# Shaping a minibinder against PTS sugar transporter subunit IIB

A tyrosine marked one edge of the site on the target, the PTS sugar transporter subunit IIB from Pseudomonadota. Two helices of an 80-residue minibinder met this residue, and one of them continued across the neighboring target loops. All structures and effects on binding described here were inferred by computation, and none was observed in an experiment.

Target sequence: MKKIFLCCAAGMSTSMVMNKMKQAAAAQGIAVDIIAVSMDDFERTLPNYDCCLLGPQIKYKFEEFNKKAAAVGKRVAVIDSMDYGMMRGDKILAAALALLDEPSLNK

Starting binder: SDKAMRFAMKALDYAFYAKNIAETPGEIKRAIKILDGDIKILEKILKNPEDEDVRKHAKQIKEDLRLTKIIREELIRRLQ

Folding the sequences together gives this model.
């Protein structure tokens, strides 16, 4: 089961995106575990998840969080602001799954 | 302290939420009013670089402000 966490403010928009991603996964028959956490919880969440998506509101954290994730062989990506603003759960989910399936992360 | 950055982050979070939840003209007008208030505060924050939080995160605060303004303009265009 693939485990994805969204990292931003634990706010209303992040919860909506998480739910849209869960709906897209269910519609496609894809088993995923998706949670949303605040940026303050990044380090304690990372060990239990396969990748992290950052909301555009905290894009400035990308360099820091990507460095920490890369140190344990995991990836971080910033969610496209258009996809986020339009709540495109299917596109955001597809981007996360593509990130996990890239051969360059095979160790 | 990151008070200014957290305000900017919450303002943009509300903008994204409102863009997707506001449907009626009344809801859209209320959302615009809230965003106007947030924009006013963010612009005042950016004019006062004495705050270390503002100096440290100015680039991201400006980006959050920019996106908040874009969403506000989108909501305005949705009114008749």
């Amino acid at each position: 089961m693939k485990k994805i966490f969204l990292c931003c403010a634990a706010g209303m928009s992040t919860s909506m995106v998480m739910n849209k991603m869960k709906q897209a996964a269910a519609a496609q028959g894809i088993a995923v575990d998706i949670i949303a956490v605040s940026m303050d919880d990044f380090e304690r969440t990372l060990p239990n998840y396969d990748c992290c998506l950052l909301g555009p509101q905290i894009k400035y954290k990308f360099e820091e969080f990507n460095k920490k994730a890369a140190a344990v062989g995991k990836r971080v990506a910033v969610i496209d602001s258009m996809d986020y603003g339009m709540m495109r759960g299917d596109k955001i989910l597809a981007a996360a799954l593509a990130l996990l399936d890239e051969p360059s992360l095979n160790k | 302290s990151d008070k200014a950055m957290r305000f900017a982050m919450k303002a943009l979070d509300y903008a994204f939420y409102a863009k997707n939840i506001a449907e009626t003209p009344g809801e859209i007008k209320r959302a615009i009013k809230i965003l106007d208030g947030d924009i006013k505060i963010l612009e005042k924050i950016l004019k006062n670089p004495e705050d270390e939080d503002v100096r440290k995160h100015a680039k991201q605060i400006k980006e959050d402000l920019r996106l908040t303004k874009i969403i506000r303009e989108e909501l305005i265009r949705r009114l008749q």

Each design was made by mutating the current lead, which at first was the starting binder.

## The binding face of helix 1

The first design carried Arg6→Asp/Phe16→Tyr, both in the binder's helix 1. Arg6 had formed a salt bridge with target Asp40, while Phe16 had rested against target Pro56, Gln57, Tyr84 and Gly85. Predicted affinity was lower, and the pair was dropped. The tyrosine kept the same neighbors, but the aspartate made no lasting contact. Replacing a positive charge with a negative one near target Asp40 was a plausible cause, although the two mutations could not be separated here.

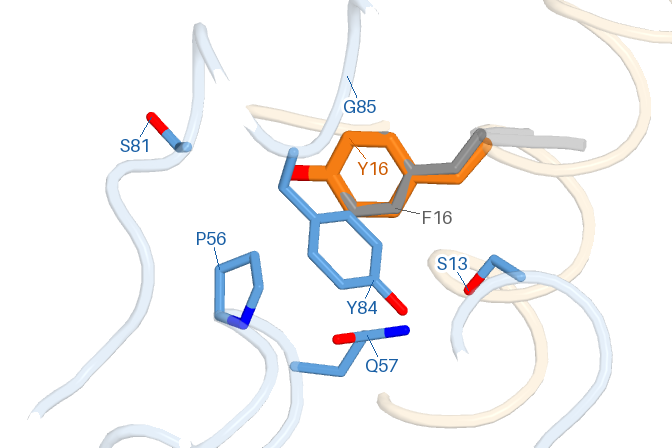
Phe16→Tyr is shown with the old side chain in gray, the new one in orange, and target residues including Pro56, Gln57 and Tyr84 in blue. Each close-up shows one of several predicted models, with close polar atoms joined by dashes; only those that persist from model to model count as bonds in the text.

Farther along the helix came Tyr17→Phe/Asn20→Gly. Binder Tyr17 had lain against target Met12 and Met16, and Asn20 had hydrogen-bonded to the backbone of target Gly85 while touching Met87. This design came out behind in the prediction and was set aside. Phenylalanine preserved the methionine contacts, whereas glycine no longer engaged the target. That loss, or glycine's tendency to loosen helices, may have contributed.

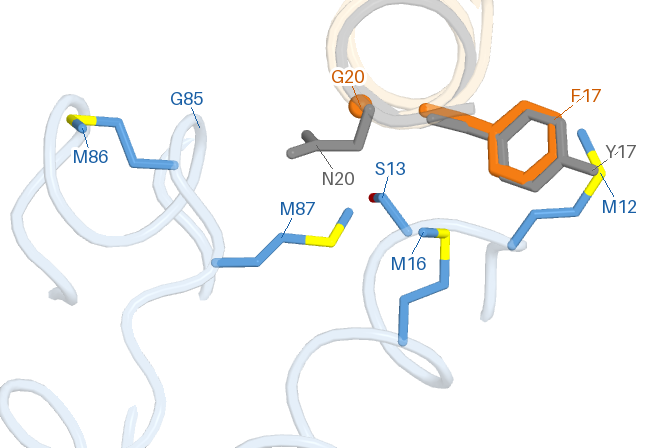
Tyr17→Phe/Asn20→Gly is shown near target Met12, Met16, Gly85 and Met87.

Met9→Gly removed a binder side chain that had nestled against target Ala9, Met39 and Ile58. Predicted affinity was essentially unchanged, so the current lead stayed. Glycine only grazed target Ala9 and Gln57, but binder Arg6 now leaned on target Met39, perhaps making up for some of the lost packing.

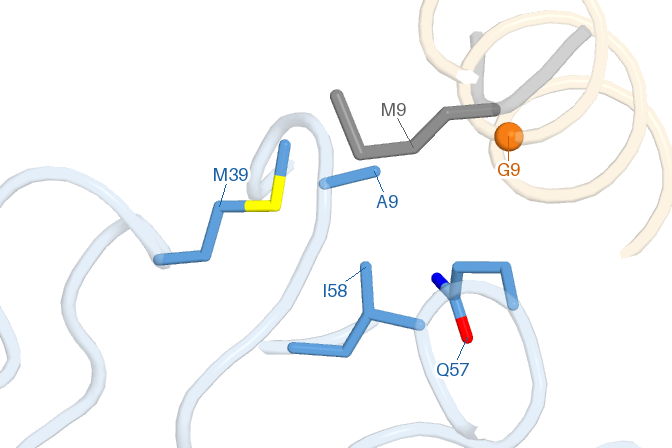
Met9→Gly appears among target Ala9, Met39, Gln57 and Ile58.

Phe16→Met exchanged the binder's ring beside target Pro56, Gln57, Tyr84 and Gly85 for a flexible hydrophobic chain. The design came out about level in the prediction and was not adopted. The binder shifted, placing the methionine against target Ser13, Tyr84, Gly85 and Met87. Binder Lys19 reached target Met86 and Met87, and binder Gln60 reached target Gln57. In exchange, the Arg6 salt bridge disappeared, and binder Met9 left target Met39 and Ile58. The gains and losses seemed to cancel.

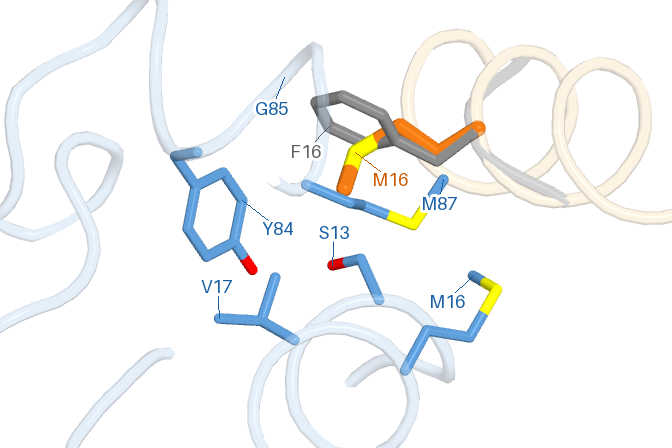
Phe16→Met is shown near target Ser13, Tyr84, Gly85 and Met87, with the old binder laid onto the new pose.

Met9→Asn put a polar amide where the binder had touched target Ala9, Met39 and Ile58. The mutation was expected to reduce affinity and was discarded. Asparagine met only target Ala9 and Gln57. Since glycine had been tolerated, losing methionine was unlikely to be the whole explanation. More probably, the amide gave up contact with water without gaining a hydrogen bond to the target.

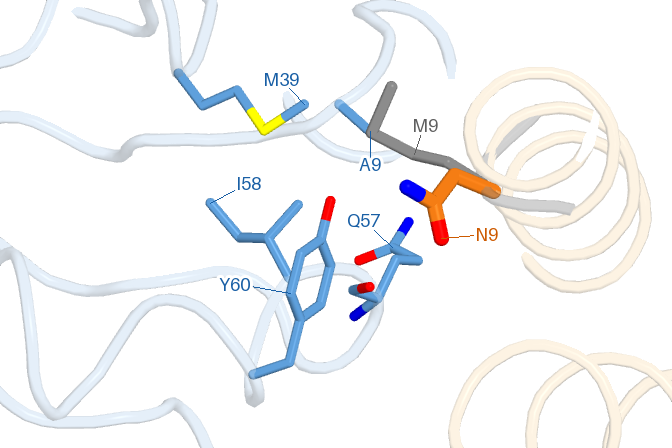
Met9→Asn is drawn with target Ala9, Met39, Gln57 and Ile58.

## Helices 1 and 3 around the target's Gln57 loop

Met9→Gly/Thr68→Ile again removed the methionine from target Ala9, Met39 and Ile58, and also changed a helix 3 threonine that had no persistent target contact. The pair was predicted to stabilize the complex, and this design became the current lead. Glycine lightly brushed target Ala9 and Gln57, binder Arg6 settled against target Met39, and binder Gln60 gained a hydrogen bond to the backbone of target Pro56. Because glycine alone had been neutral, Ile68 appeared to make the difference in this background. It did not engage the target, so its effect was presumably indirect, perhaps through the binder's own packing.

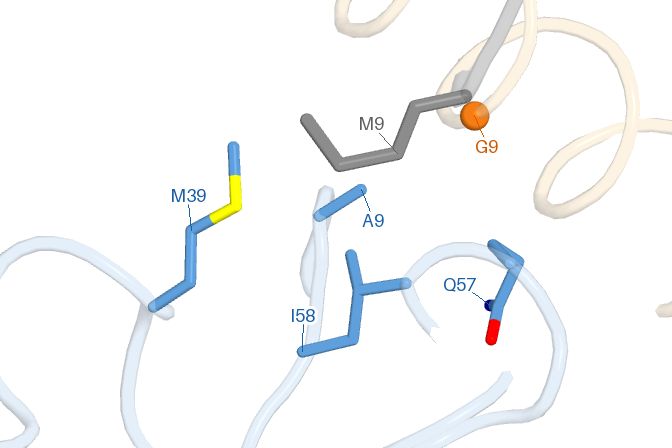
Met9→Gly is shown facing target Ala9, Met39, Gln57 and Ile58.

The next design combined Gly9→Thr/Gln60→Leu. The glycine had scarcely reached target Ala9 and Gln57, while Gln60, in helix 3, had lain against target Tyr60 and hydrogen-bonded to the target backbone at Pro56 and Tyr60. Predicted affinity was much lower, and neither mutation was kept. Threonine pressed against target Gln57 and hydrogen-bonded to its backbone, leucine touched target Lys59 and Tyr60, and binder Glu63 formed a salt bridge with that lysine. Binder Asp13, however, lost contact with target Ala10. These contacts did not readily explain so large a drop.

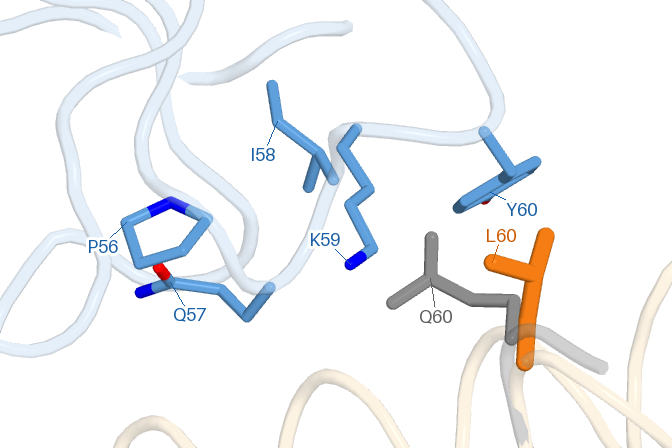
Gln60→Leu appears beside target Pro56, Lys59 and Tyr60.

Asp13→Asn/Phe16→Tyr altered the middle of helix 1. Binder Asp13 had touched target Ala10 and hydrogen-bonded to the backbone of target Met12 and Ser13, as well as to the Ser13 and Gln57 side chains. Phe16 had rested on target Pro56, Tyr84 and Gly85. The design came out far behind in the prediction and was dropped. It could not be placed reliably on the target, leaving its contacts unknown. A carboxylate is well suited to accepting hydrogen bonds from backbone NH groups, so neutralizing it may have hurt, though the tyrosine could have shared the blame.

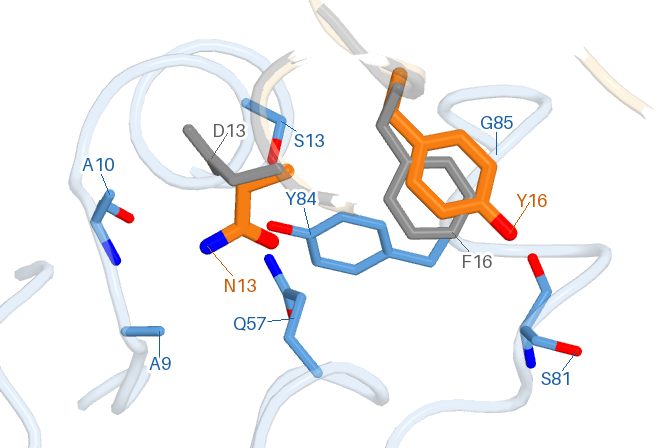
Asp13→Asn/Phe16→Tyr is laid onto the earlier design's pose, near target Ala10, Ser13, Gln57 and Tyr84.

Gln60→Ile placed a branched hydrophobic residue where the binder's glutamine had touched target Tyr60 and bonded to the backbone of target Pro56 and Tyr60. Predicted affinity was higher, making this the current lead. Isoleucine gave up the hydrogen bonds and lay against target Lys59 and Tyr60, whose aliphatic stem and ring probably suited a nonpolar partner. Leucine had reached the same residues, so that earlier drop may have come from the accompanying Thr9 or from leucine's different shape.

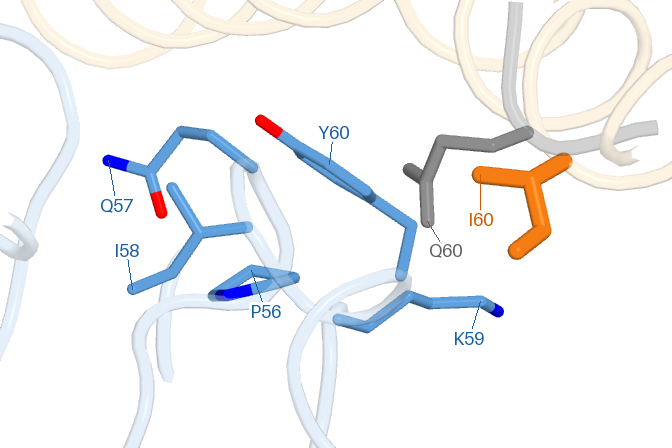
Gln60→Ile is drawn with target Pro56, Lys59 and Tyr60.

## The flanks at target Tyr84, Asp40 and Tyr60

Phe16→Glu introduced a charge where the binder's ring had covered target Pro56, Tyr84 and Gly85. It was predicted to destabilize the complex severely and was rejected. Glutamate hydrogen-bonded to target Gln57 and still touched Tyr84. At target Gly85, binder Lys19 traded packing for a backbone hydrogen bond, while binder Asn20 lost its own bond. Binder Glu63 also paired with target Lys59. The new polar contacts apparently could not offset putting a charge on a largely nonpolar patch.

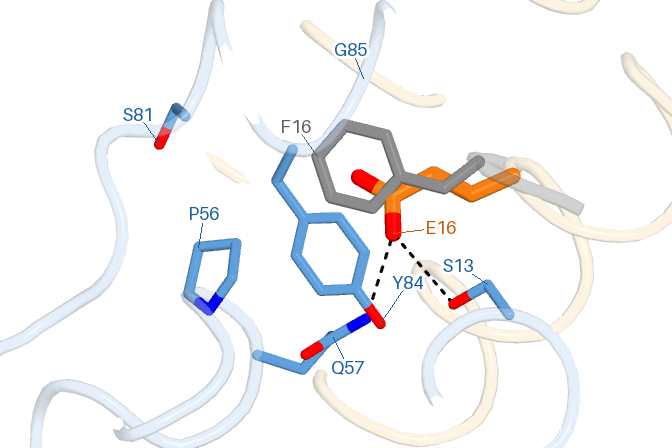
Phe16→Glu is shown among target Pro56, Gln57, Tyr84 and Gly85.

Arg6→Lys kept the positive charge of a binder residue that had leaned on target Met39 and paired with Asp40. Predicted affinity was far lower, so arginine stayed. Lysine made neither contact and only skimmed target Tyr60, which also lost its hydrogen bond from binder Asp2 and its packing with binder His57. Arginine's reach and broad guanidinium group seemed to matter beyond charge alone.

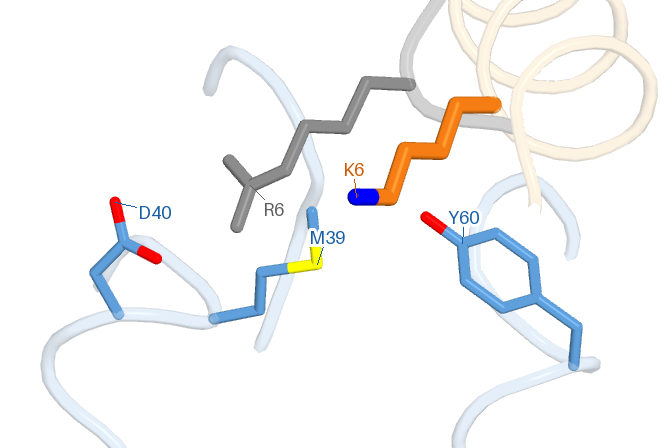
Arg6→Lys appears with target Met39, Asp40 and Tyr60.

Near the start of helix 1, Met5→Phe replaced a side chain that had lain against target Tyr60. This mutation was expected to reduce affinity sharply and was not retained. No dependable model of the complex emerged. A rigid ring may not have fitted where methionine could bend, but there were no contacts to confirm this.

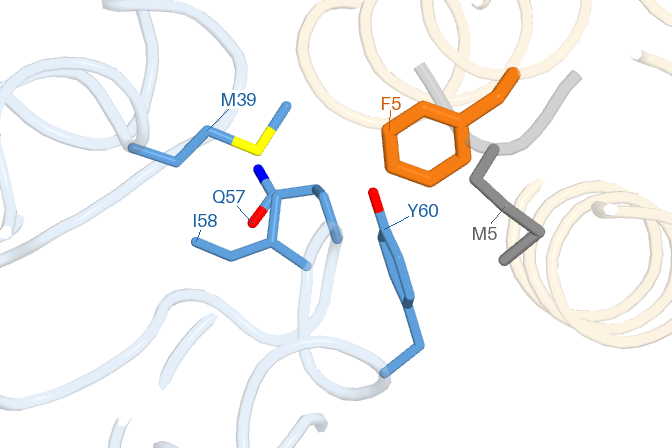
Met5→Phe is shown near target Met39, Ile58 and Tyr60.

## The target loops around Gln57 and Met12

Asp64→His changed a helix 3 residue that had made no sustained contact with the target. The design came out ahead in the prediction and became the current lead. Histidine hydrogen-bonded to the backbone of target Gln57 and rested against Gln57 and Lys59, while binder Glu63 gained a salt bridge to that lysine. The ring probably helped by extending the interface, and it could donate a hydrogen bond where aspartate could not.

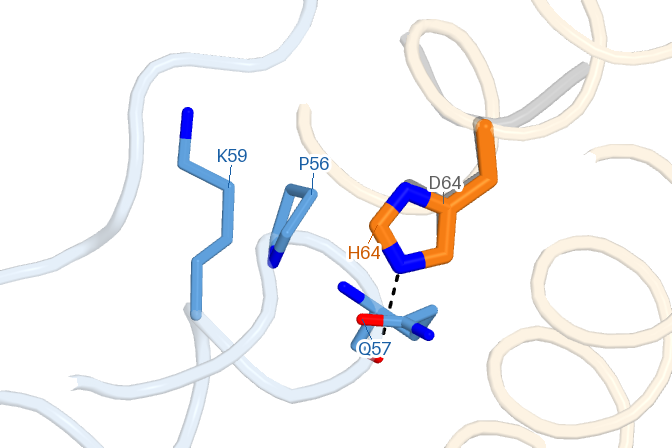
Asp64→His is drawn beside target Pro56, Gln57 and Lys59.

Asp13→Tyr/Asn20→Tyr put large rings at two polar binder positions. Asp13 had sat against target Ala10, Met12 and Gln57, hydrogen-bonding to Met12, Ser13 and Gln57. Asn20 had touched target Met16 and Met87 and bonded to the Gly85 backbone. The pair was predicted to destabilize the complex greatly and was discarded. Tyr20 lay along target Gly85, Met86 and Met87, with backbone hydrogen bonds to Gly85 and Met86, but Tyr13 kept only packing against target Met12. Binder Arg6 lost target Met39 and Asp40, and binder Tyr14 lost target Met12. The dismantled aspartate network was the likelier cause, though neither mutation was tested alone.

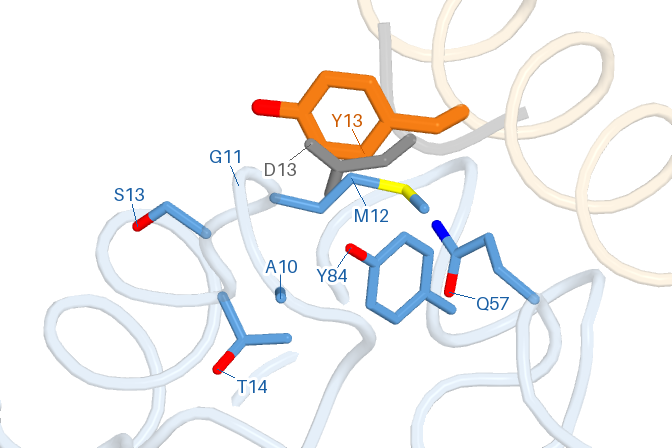
Asp13→Tyr appears among target Ala10, Met12, Ser13 and Gln57.

Phe16→Tyr, now on its own, added a hydroxyl to the binder ring that touched target Pro56, Tyr84 and Gly85. Predicted affinity was lower, and phenylalanine remained. The ring kept its partners, binder Ile21 gained contact with target Met16, and binder His64 lost contact with target Lys59. The hydroxyl found no hydrogen bond on the target, which may have made it costly to accommodate.

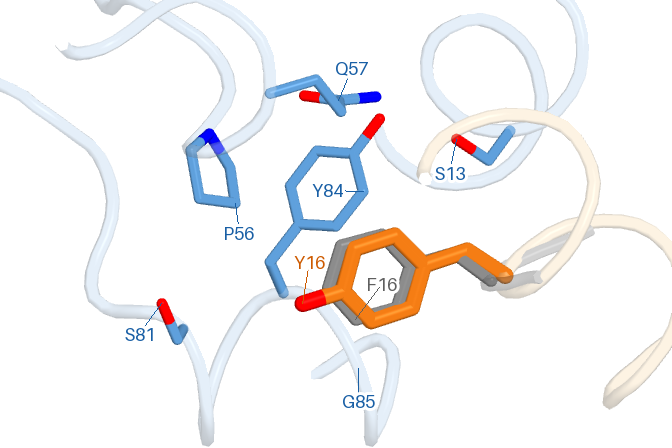
Phe16→Tyr is shown against target Pro56, Tyr84 and Gly85.

Asp13→Ser shortened and neutralized the binder side chain that had bonded to target Met12, Ser13 and Gln57. The design came out behind in the prediction and was not kept. Serine retained only the hydrogen bond to target Gln57. Binder Ile21 reached target Met16, while binder Tyr14 left target Met12. A lone hydroxyl seemingly could not replace the carboxylate's hold on the target backbone.

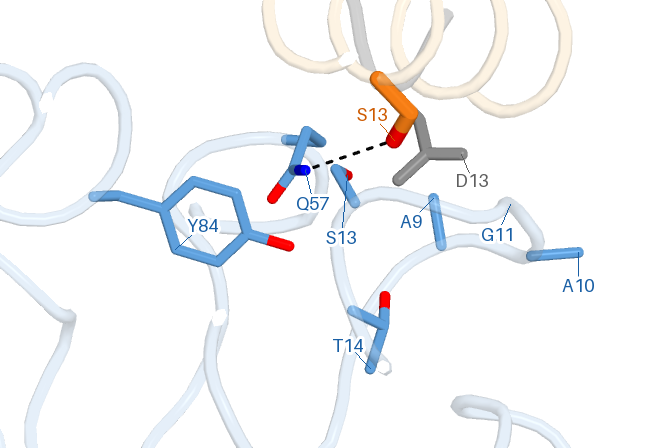
Asp13→Ser is drawn with target Ala10, Gly11, Ser13 and Gln57.

## The whole interface

The best design overall carried Met9→Gly/Gln60→Ile/Asp64→His/Thr68→Ile, and its predicted affinity was far higher than that of the starting binder. Its interface was modelled with confidence.

Final binder: SDKAMRFAGKALDYAFYAKNIAETPGEIKRAIKILDGDIKILEKILKNPEDEDVRKHAKIIKEHLRLIKIIREELIRRLQ

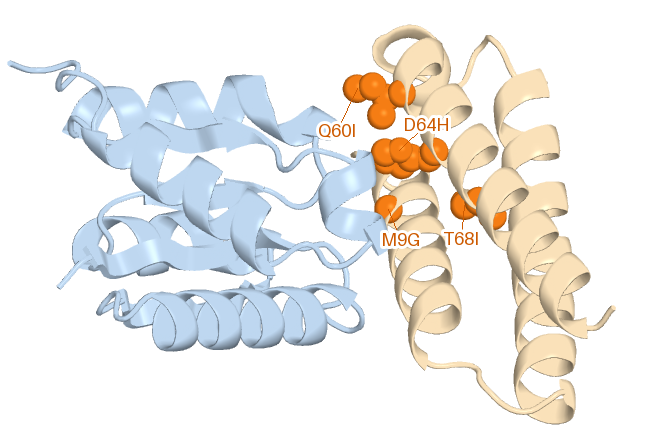
The whole final complex is shown with the target in pale blue, the binder in pale orange, and the side chains that differ from the start as orange spheres.

On the binder's helix 1, the predictions favored aspartate at position 13 to hydrogen-bond with target Met12, Ser13 and Gln57, and arginine at 6 to reach target Met39 and Asp40. Position 16 called for a nonpolar side chain, with methionine about matching phenylalanine. Methionine at 5 suited target Tyr60, and position 9 accepted methionine or glycine. Asparagine at 20 seemed worth keeping, although it was only changed in paired mutations.

On helix 3, the predictions favored isoleucine at 60 against target Lys59 and Tyr60, histidine at 64 against target Gln57, and, alongside Gly9, isoleucine at 68 outside the contact surface. They argued against replacing the binder's Asp13, putting polar groups at 9 or 16, placing phenylalanine at 5, and treating lysine as a substitute for Arg6.